The target is a DUF5071 domain-containing protein from Leptospira.

Target sequence: MDQNEIFQNLQNLDWSLPDDIQKNAITNLLKCTDEEIELLILPLTKWHWENASIVLENIDPKCLEKYTEKILLWLQDRNWPGSERILRILKKIDKKCIINSLLYSIDVAKRSNDTIWEESLLDFLEEIEPEPRKN

Starting binder sequence: GETIADILDELISMLIAKIKEYIQRRGSPPDPFGPYDPDDPDALKEDRMFIAKLIAYAKYFLKTKLEELAAQQ

Here is the predicted structure of the unmutated complex.
Amino acid sequence: MDQNEIFQNLQNLDWSLPDDIQKNAITNLLKCTDEEIELLILPLTKWHWENASIVLENIDPKCLEKYTEKILLWLQDRNWPGSERILRILKKIDKKCIINSLLYSIDVAKRSNDTIWEESLLDFLEEIEPEPRKN
Amino acid sequence: GETIADILDELISMLIAKIKEYIQRRGSPPDPFGPYDPDDPDALKEDRMFIAKLIAYAKYFLKTKLEELAAQQ
């Protein structure tokens, strides 16, 4: 996608804009390249995040695997726009591709005394690995 | 033609405008986080995220403008 085009579509994700403008931006951003996916992760401002999460939900989870650490930043608060959809997206990604990023992010949240983020990540860990394995 | 100095002036003006818009909009409907409270740690996280993404915006603006300038040869 041309750089001016992708940037205009990102700005048009603003949820205060007319619905047709928002829907057109979502449709156009589905054509992004794998390298451009990073631009859809918490883009611009909170007013863009709900629509950005809609775009990401329609991208092949395989293409999202290299961005798992960045996507986990969206779970810093479960009240952030799009966070519920982001949880659904993360559950579609291969657990083997997420687990290391998730454990790393939990450690970061603990070390920074970010209890809200830590609890959010631990709840997600419980959802994908609810019981300890016997070995 | 447009010079590098013109591009930087335009960028600075746009950054100032985006900061003013953000400050005006935060805490006013439709703000998904509700009223702005500067003592709330979540408000600080939101503001930090805005700054990070404003920097990303500036990088894209500069890249686009410098490519347009190079294409004018």
């Amino acid at each position: 996608m041309d750089q001016n085009e992708i940037f205009q579509n990102l700005q048009n994700l603003d949820w205060s804009l007319p619905d047709d403008i928002q829907k057109n931006a979502i449709t156009n951003l589905l054509k992004c390249t794998d390298e451009e996916i990073e631009l859809l992760i918490l883009p611009l401002t909170k007013w863009h995040w709900e629509n950005a999460s809609i775009v990401l939900e329609n991208i092949d989870p395989k293409c999202l695997e290299k961005y798992t650490e960045k996507i986990l930043l969206w779970l810093q608060d479960r009240n952030w726009p799009g966070s519920e959809r982001i949880l659904r997206i993360l559950k579609k990604i291969d657990k083997k591709c997420i687990i290391n990023s998730l454990l790393y992010s939990i450690d970061v949240a603990k070390r920074s005394n970010d209890t809200i983020w830590e609890e959010s990540l631990l709840d997600f860990l419980e959802e994908i690995e609810p019981e300890p394995r016997k070995n | 033609g447009e010079t590098i100095a013109d591009i930087l002036d335009e960028l600075i003006s746009m950054l100032i405008a985006k900061i003013k818009e953000y400050i005006q909009r935060r805490g006013s409907p439709p703000d998904p986080f509700g009223p702005y409270d500067p003592d709330d740690p979540d408000a600080l996280k939101e503001d930090r995220m805005f700054i990070a993404k404003l920097i990303a915006y500036a990088k894209y603006f500069l890249k686009t403008k410098l490519e347009e300038l190079a294409a004018q040869q």

All structures and binding effects described here are computed, and only experiments could confirm them.

## Mutant 1: Y22M and Y60D

Each mutant is built from and compared with the reference, the best design so far, initially the starting binder. Here two binder tyrosines change: Y22 in helix 1, which rests on target W47, and Y60 in helix 2, which lies against target F7 and L39.

Predicted affinity is far lower, and the reference stays. No reliable bound arrangement emerges, so new contacts cannot be read. Losing two aromatic rings from hydrophobic patches is a plausible cause, but the edits cannot be judged separately.

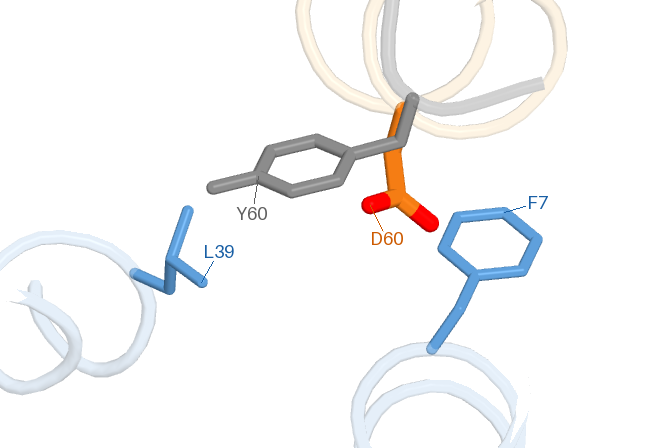
Y60D laid onto the reference pose, with the old side chain gray, the new one orange and target F7 and L39 blue. In every panel, a dashed line is a polar contact in that particular model; a bond that most other predictions lack is treated as absent in the text.

## Mutant 2: D42R

Binder D42, in helix 2, holds its negative charge close to another on target D77. With arginine there, the design is predicted to bind far better and becomes the reference.

R42 only grazes target D77, N79 and I116. The gain therefore probably comes from replacing repulsion with a compatible charge, which can act without tight packing.

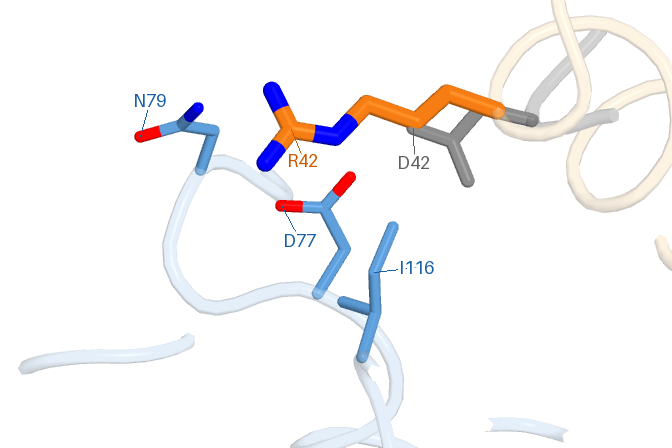
D42R beside target D77, N79 and I116.

## Mutant 3: Y60F

In the new reference, binder Y60 lies against target Q3, I6 and F7. Changing it to phenylalanine removes only the hydroxyl. Predicted affinity is about the same, and the edit is not kept.

F60 meets target Q3, F7 and L39, suggesting that the ring alone serves just as well here.

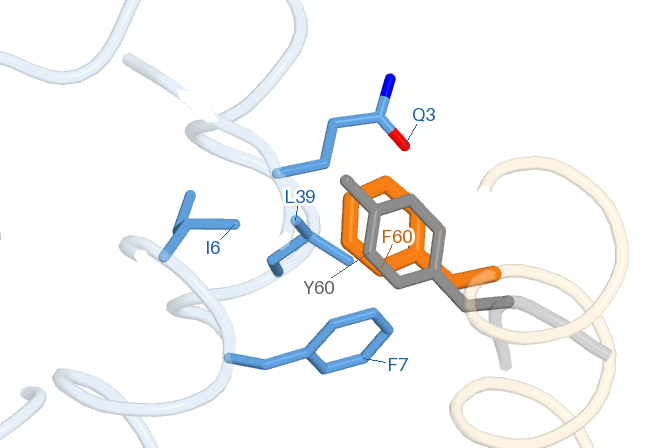
Y60F among target Q3, I6, F7 and L39.

## Mutant 4: R42Y

Tyrosine replaces binder R42, which lightly brushes target D77, N79 and I116. The mutant scores below the reference, so arginine stays.

Y42 rests against target D77 and I116, making closer contact than arginine does. It lacks the positive charge, however, which appears to matter more than packing beside this acidic patch.

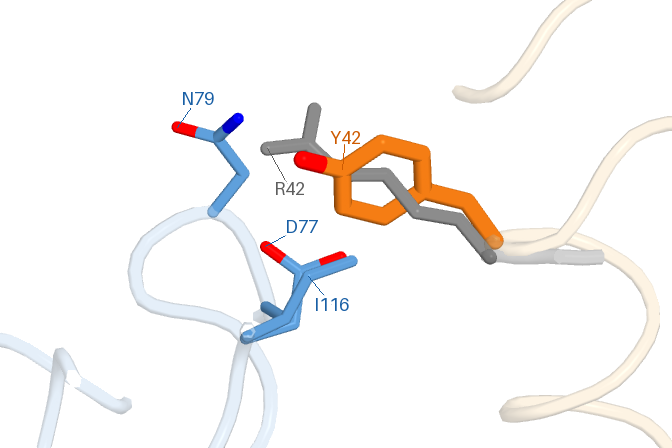
R42Y with target D77, N79 and I116.

## Mutant 5: Y22W and E68S

Binder Y22, on target W47, grows to tryptophan, while E68 in helix 2, just within reach of target N4, shrinks to serine. The modelled interaction gets much weaker, and both edits are dropped.

W22 spreads over target T45, K46 and W47, and S68 has no lasting partner. Elsewhere, binder K45 leaves target W80 and gains a hydrogen bond to target Q76. The larger ring may shift how the binder sits, although its effect is not isolated.

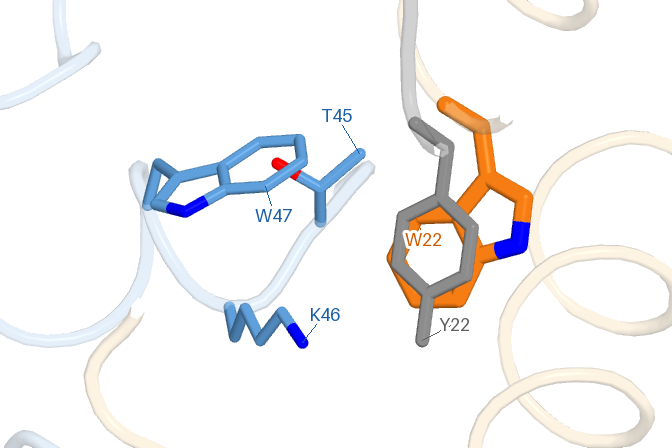
Y22W next to target T45, K46 and W47.

## Mutant 6: F61Y and E67D

Both edits are conservative changes in helix 2, where binder F61 skims target F7 and binder E67 skims target Q3. The mutant comes out roughly level in the prediction, leaving the reference in place.

Y61 settles against target F7, while D67 makes no consistent contact. These positions seem peripheral, though small opposing effects could cancel.

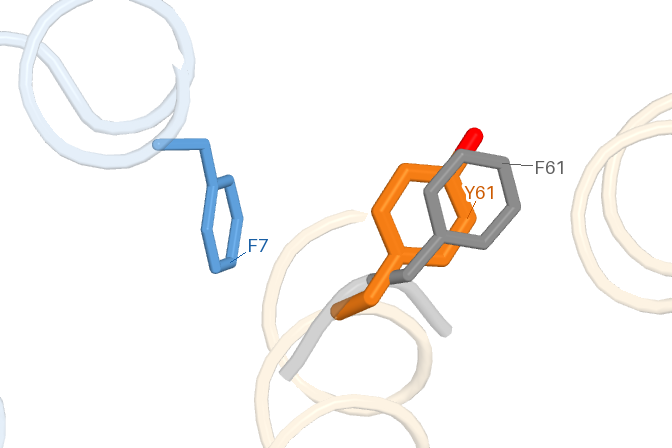
F61Y near target F7.

## Mutant 7: K53A

Binder K53, in helix 2, hydrogen-bonds to the backbone of target I41 and leans on target L42. Trimming it to alanine gives higher predicted affinity, and K53A joins D42R in the reference.

A53 nestles against target L42 and L44. Other contacts adjust, with binder Y22 reaching target T45 and binder E46 reaching target W80. A methyl group probably suits these leucines better than a long, charged side chain, whose hydrogen bond may not repay the cost of shedding water.

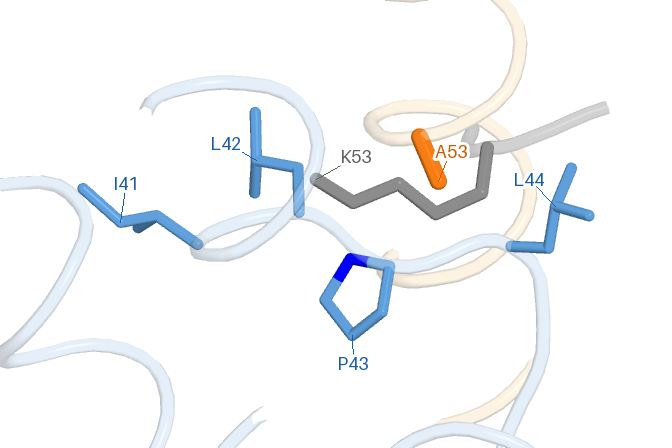
K53A alongside target I41, L42, P43 and L44.

## Mutant 8: A56Y

One helical turn further on, binder A56 touches target L42. With tyrosine in its place, the design is predicted to bind worse, so alanine is retained.

Y56 contacts target E38, L39 and L42 and hydrogen-bonds to E38. Meanwhile, binder Y60 loses the packing and hydrogen bond it has with target E36 in the current reference. The added bulk may win its contacts at a neighbour's expense.

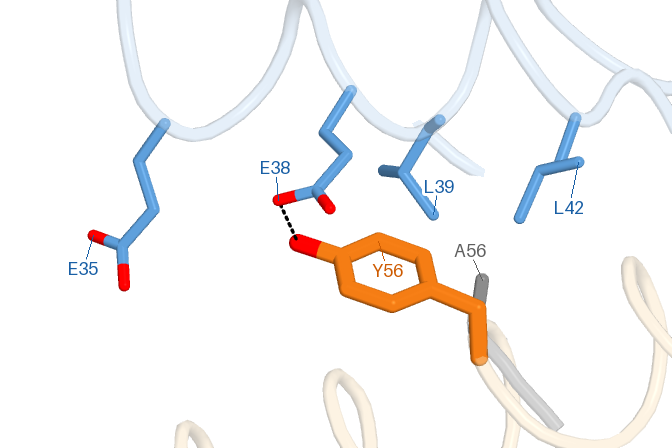
A56Y with target E35, E38, L39 and L42.

## Mutant 9: Y60R and K63N

Binder Y60 touches target I6, E36 and L39, hydrogen-bonding to E36, and nearby binder K63 forms a salt bridge with target E35. They become arginine and asparagine. The modelled interaction hardly changes in strength, and neither edit is carried forward.

R60 lies along target Q3 and L39 and hydrogen-bonds to Q3, while N63 finds no stable partner. Arginine's long chain may stand in for the ring, and the salt bridge looks dispensable, at least in this combination.

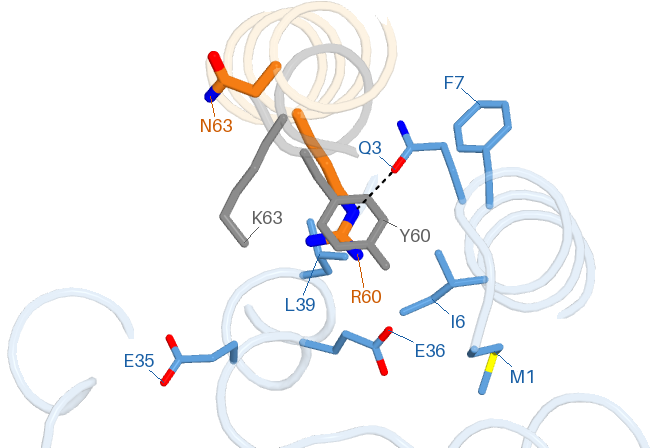
Y60R and K63N with target residues including Q3, E35, E36 and L39.

## Mutant 10: R25H

Binder R25, in helix 1, forms a salt bridge with target D14, hydrogen-bonds to target S16 and lies against target W47. The histidine mutant comes out behind in the prediction and is set aside.

H25 keeps only the W47 contact. Histidine is shorter and mostly uncharged at neutral pH, which likely explains the loss of both polar interactions.

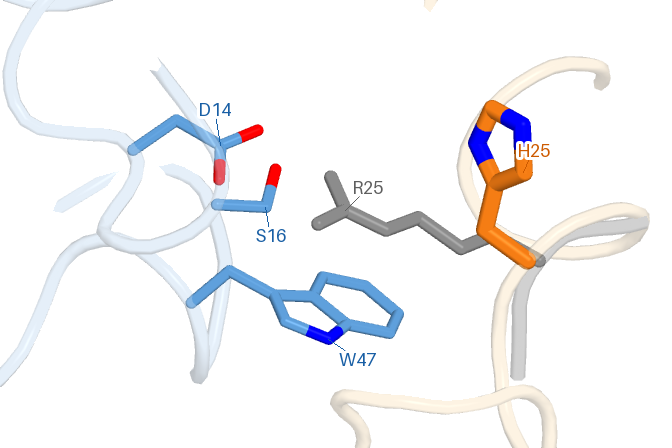
R25H beside target D14, S16 and W47.

## Mutant 11: R42E

This edit reverses the charge of binder R42, which sits at the fringe of target D77. Predicted affinity is lower, and the reference keeps arginine.

E42 touches target I116 but brings a negative charge near target D77 and D114. Aspartate, tyrosine and glutamate all trail arginine here, supporting a preference for positive charge.

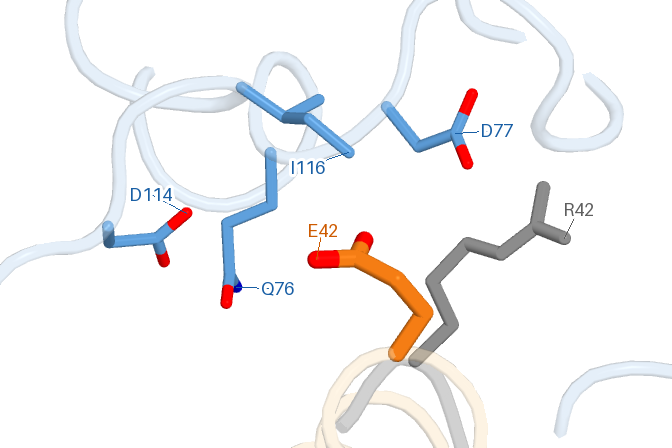
R42E among target Q76, D77, D114 and I116.

## Mutant 12: E46Q

Binder E46, in helix 2, makes a salt bridge with target K46 and rests on target W80. Glutamine preserves its shape without the charge. The mutant scores about level with the reference and is not adopted.

Q46 hydrogen-bonds to target K46 and still touches W80, so a negative charge seems unnecessary at this position.

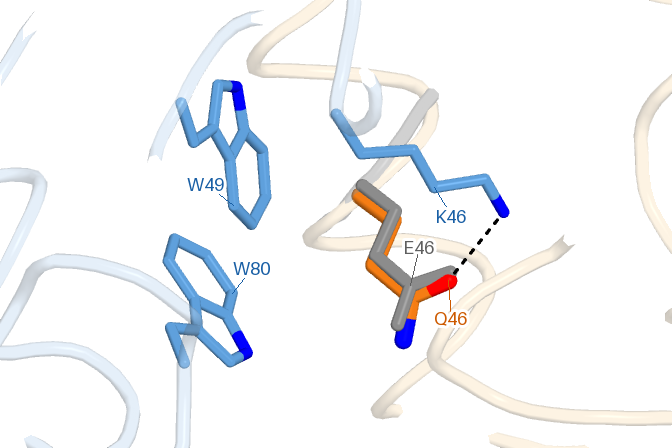
E46Q with target K46, W49 and W80.

## Mutant 13: K45N and A53Y

In helix 2, binder K45 contacts target Q76 and W80, hydrogen-bonds to the Q76 backbone and pairs with the charge of target D114. It becomes asparagine, while binder A53, against target L42 and L44, becomes tyrosine. The modelled interaction gets weaker, and neither edit is kept.

N45 scarcely reaches the lysine's partners. Y53 meets target L39, P43 and L44 and hydrogen-bonds to the L39 backbone, but binder Y60 loses its hold on target E36. The missing salt bridge, crowding at position 53, or both could be responsible.

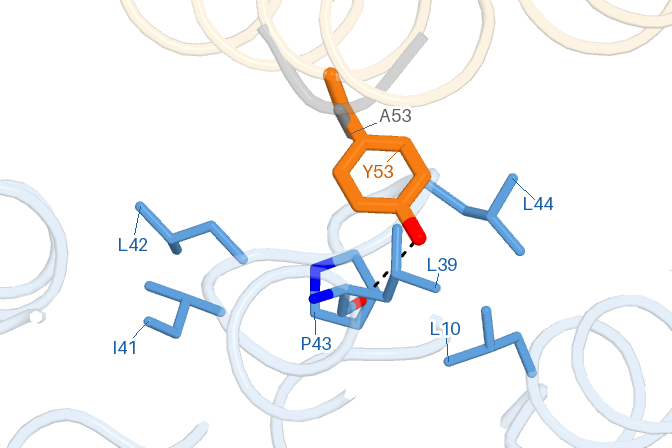
A53Y with target residues including L39, L42, P43 and L44.

## Mutant 14: E46W and Y57W

Tryptophan replaces two helix 2 residues: binder E46, which pairs with target K46 and touches W80, and binder Y57, which lies on target F7 and L39. This mutant comes out ahead in the prediction, and both edits enter the reference.

Binder W46 sits against target K46, W49 and W80, while W57 covers target Q3, I6, F7 and L39. Binder F33 also gains contact with target W15. Broader nonpolar packing plausibly outweighs the lost salt bridge, but neither tryptophan can be credited alone.

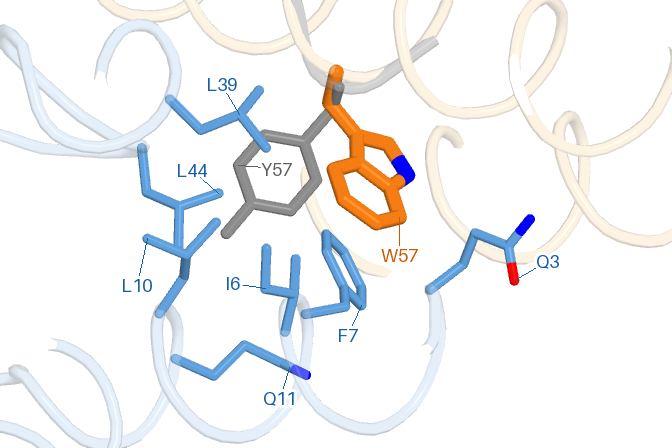
Y57W with target residues including Q3, I6, F7 and L39.

## Mutant 15: R25V

Valine, short and branched, replaces binder R25, which still engages target D14, S16 and W47. The mutant scores far below the reference and is discarded.

V25 touches target W47, but its side chain can form neither the salt bridge nor the hydrogen bond. Binder Y22 also loses contact with W47. As with histidine, nonpolar contact alone appears insufficient.

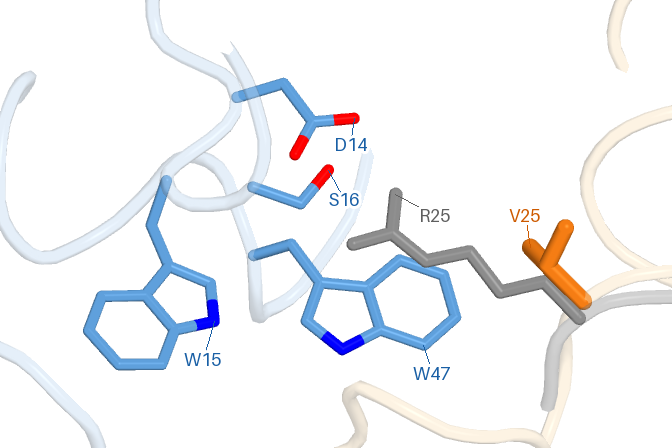
R25V near target D14, W15, S16 and W47.

## Mutant 16: R25P

The same binder arginine, with the same target partners, now becomes proline. The design is predicted to bind far worse, so R25 remains.

P25 makes no persistent contact, and binder Y22, F50 and A53 lose their packing against target W47, T45 and L44 respectively. New contacts, including binder R26 on target W47, do not compensate. Besides removing arginine's interactions, proline may distort helix 1 because it lacks a backbone amide hydrogen.

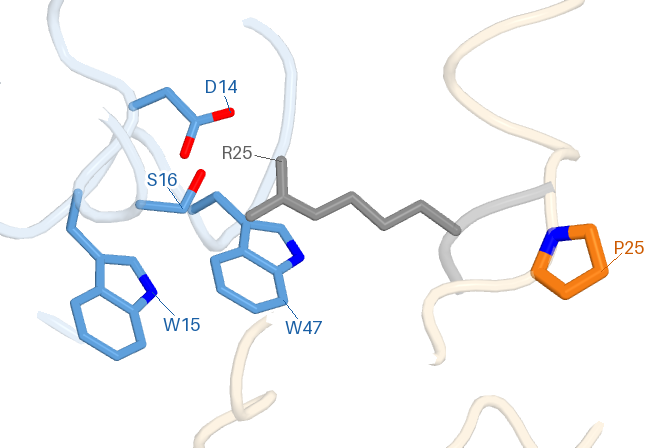
R25P with target D14, W15, S16 and W47.

## Mutant 17: Y22S and K65Y

Binder Y22, lying across target T45 and W47, becomes serine, and binder K65, touching target Q3 from helix 2, becomes tyrosine. Predicted affinity is much lower, and the reference is unchanged.

The bound arrangement is too uncertain to interpret. Every mutant that replaces Y22 falls far behind, which points to that tyrosine, although each also carries a second edit.

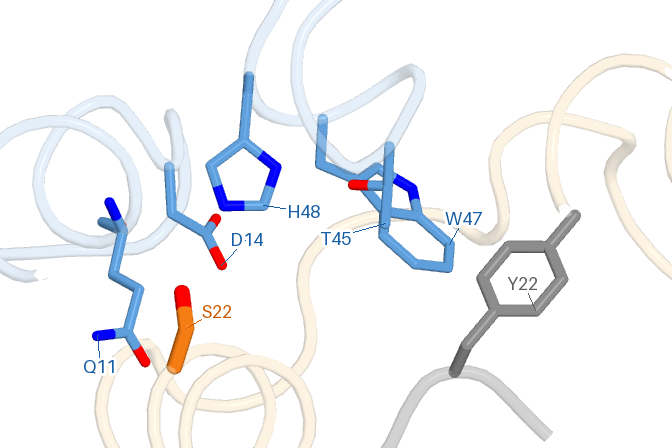
Y22S laid onto the reference pose, with target Q11, D14, T45, W47 and H48.

## Mutant 18: F33W and E68K

Binder F33, in the loop between the helices, rests against target W15, K46 and P81, while binder E68 hydrogen-bonds to target Q3. They become tryptophan and lysine. Predicted affinity is essentially unchanged, and the edits are not retained.

W33 has the same partners as phenylalanine, and K68 has no regular contact. Unless their effects offset each other, neither the larger ring nor the lost hydrogen bond seems to matter much.

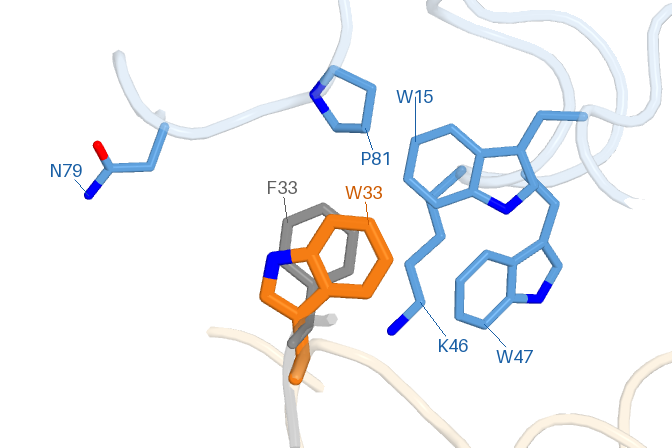
F33W with target residues including W15, K46 and P81.

## What the predictions favor

The best design overall is mutant 14, carrying D42R, E46W, K53A and Y57W. It is predicted to bind far better than the starting binder, with a confidently modelled interface.

Final binder sequence: GETIADILDELISMLIAKIKEYIQRRGSPPDPFGPYDPDDPRALKWDRMFIAALIAWAKYFLKTKLEELAAQQ

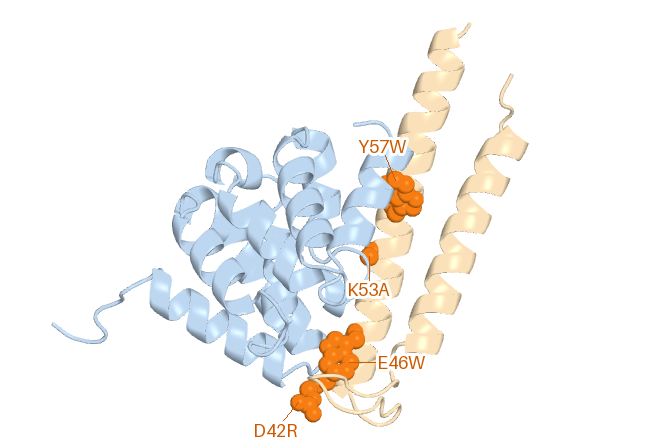
The final complex, with the target pale blue, the binder pale orange and side chains that differ from the start as orange spheres.

On helix 1, the predictions favor arginine at binder position 25, to engage target D14, S16 and W47 together, and probably tyrosine at 22, against target T45 and W47. In the loop, either phenylalanine or tryptophan at 33 covers target W15, K46 and P81.

On helix 2, they favor a positive charge at 42, near target D77, and small side chains at 53 and 56, by target L42 and L44. Tryptophans at 46 and 57 are favored as a pair. Binder K45 is probably worth keeping for its salt bridge with target D114, while positions 60, 61, 63, 67 and 68 tolerate some variation.

The predictions argue against acids at 42, shorter side chains or proline at 25, and replacing Y22. They also discourage bulk at 56 and possibly 53, where tyrosine makes new contacts yet the modelled interaction gets weaker.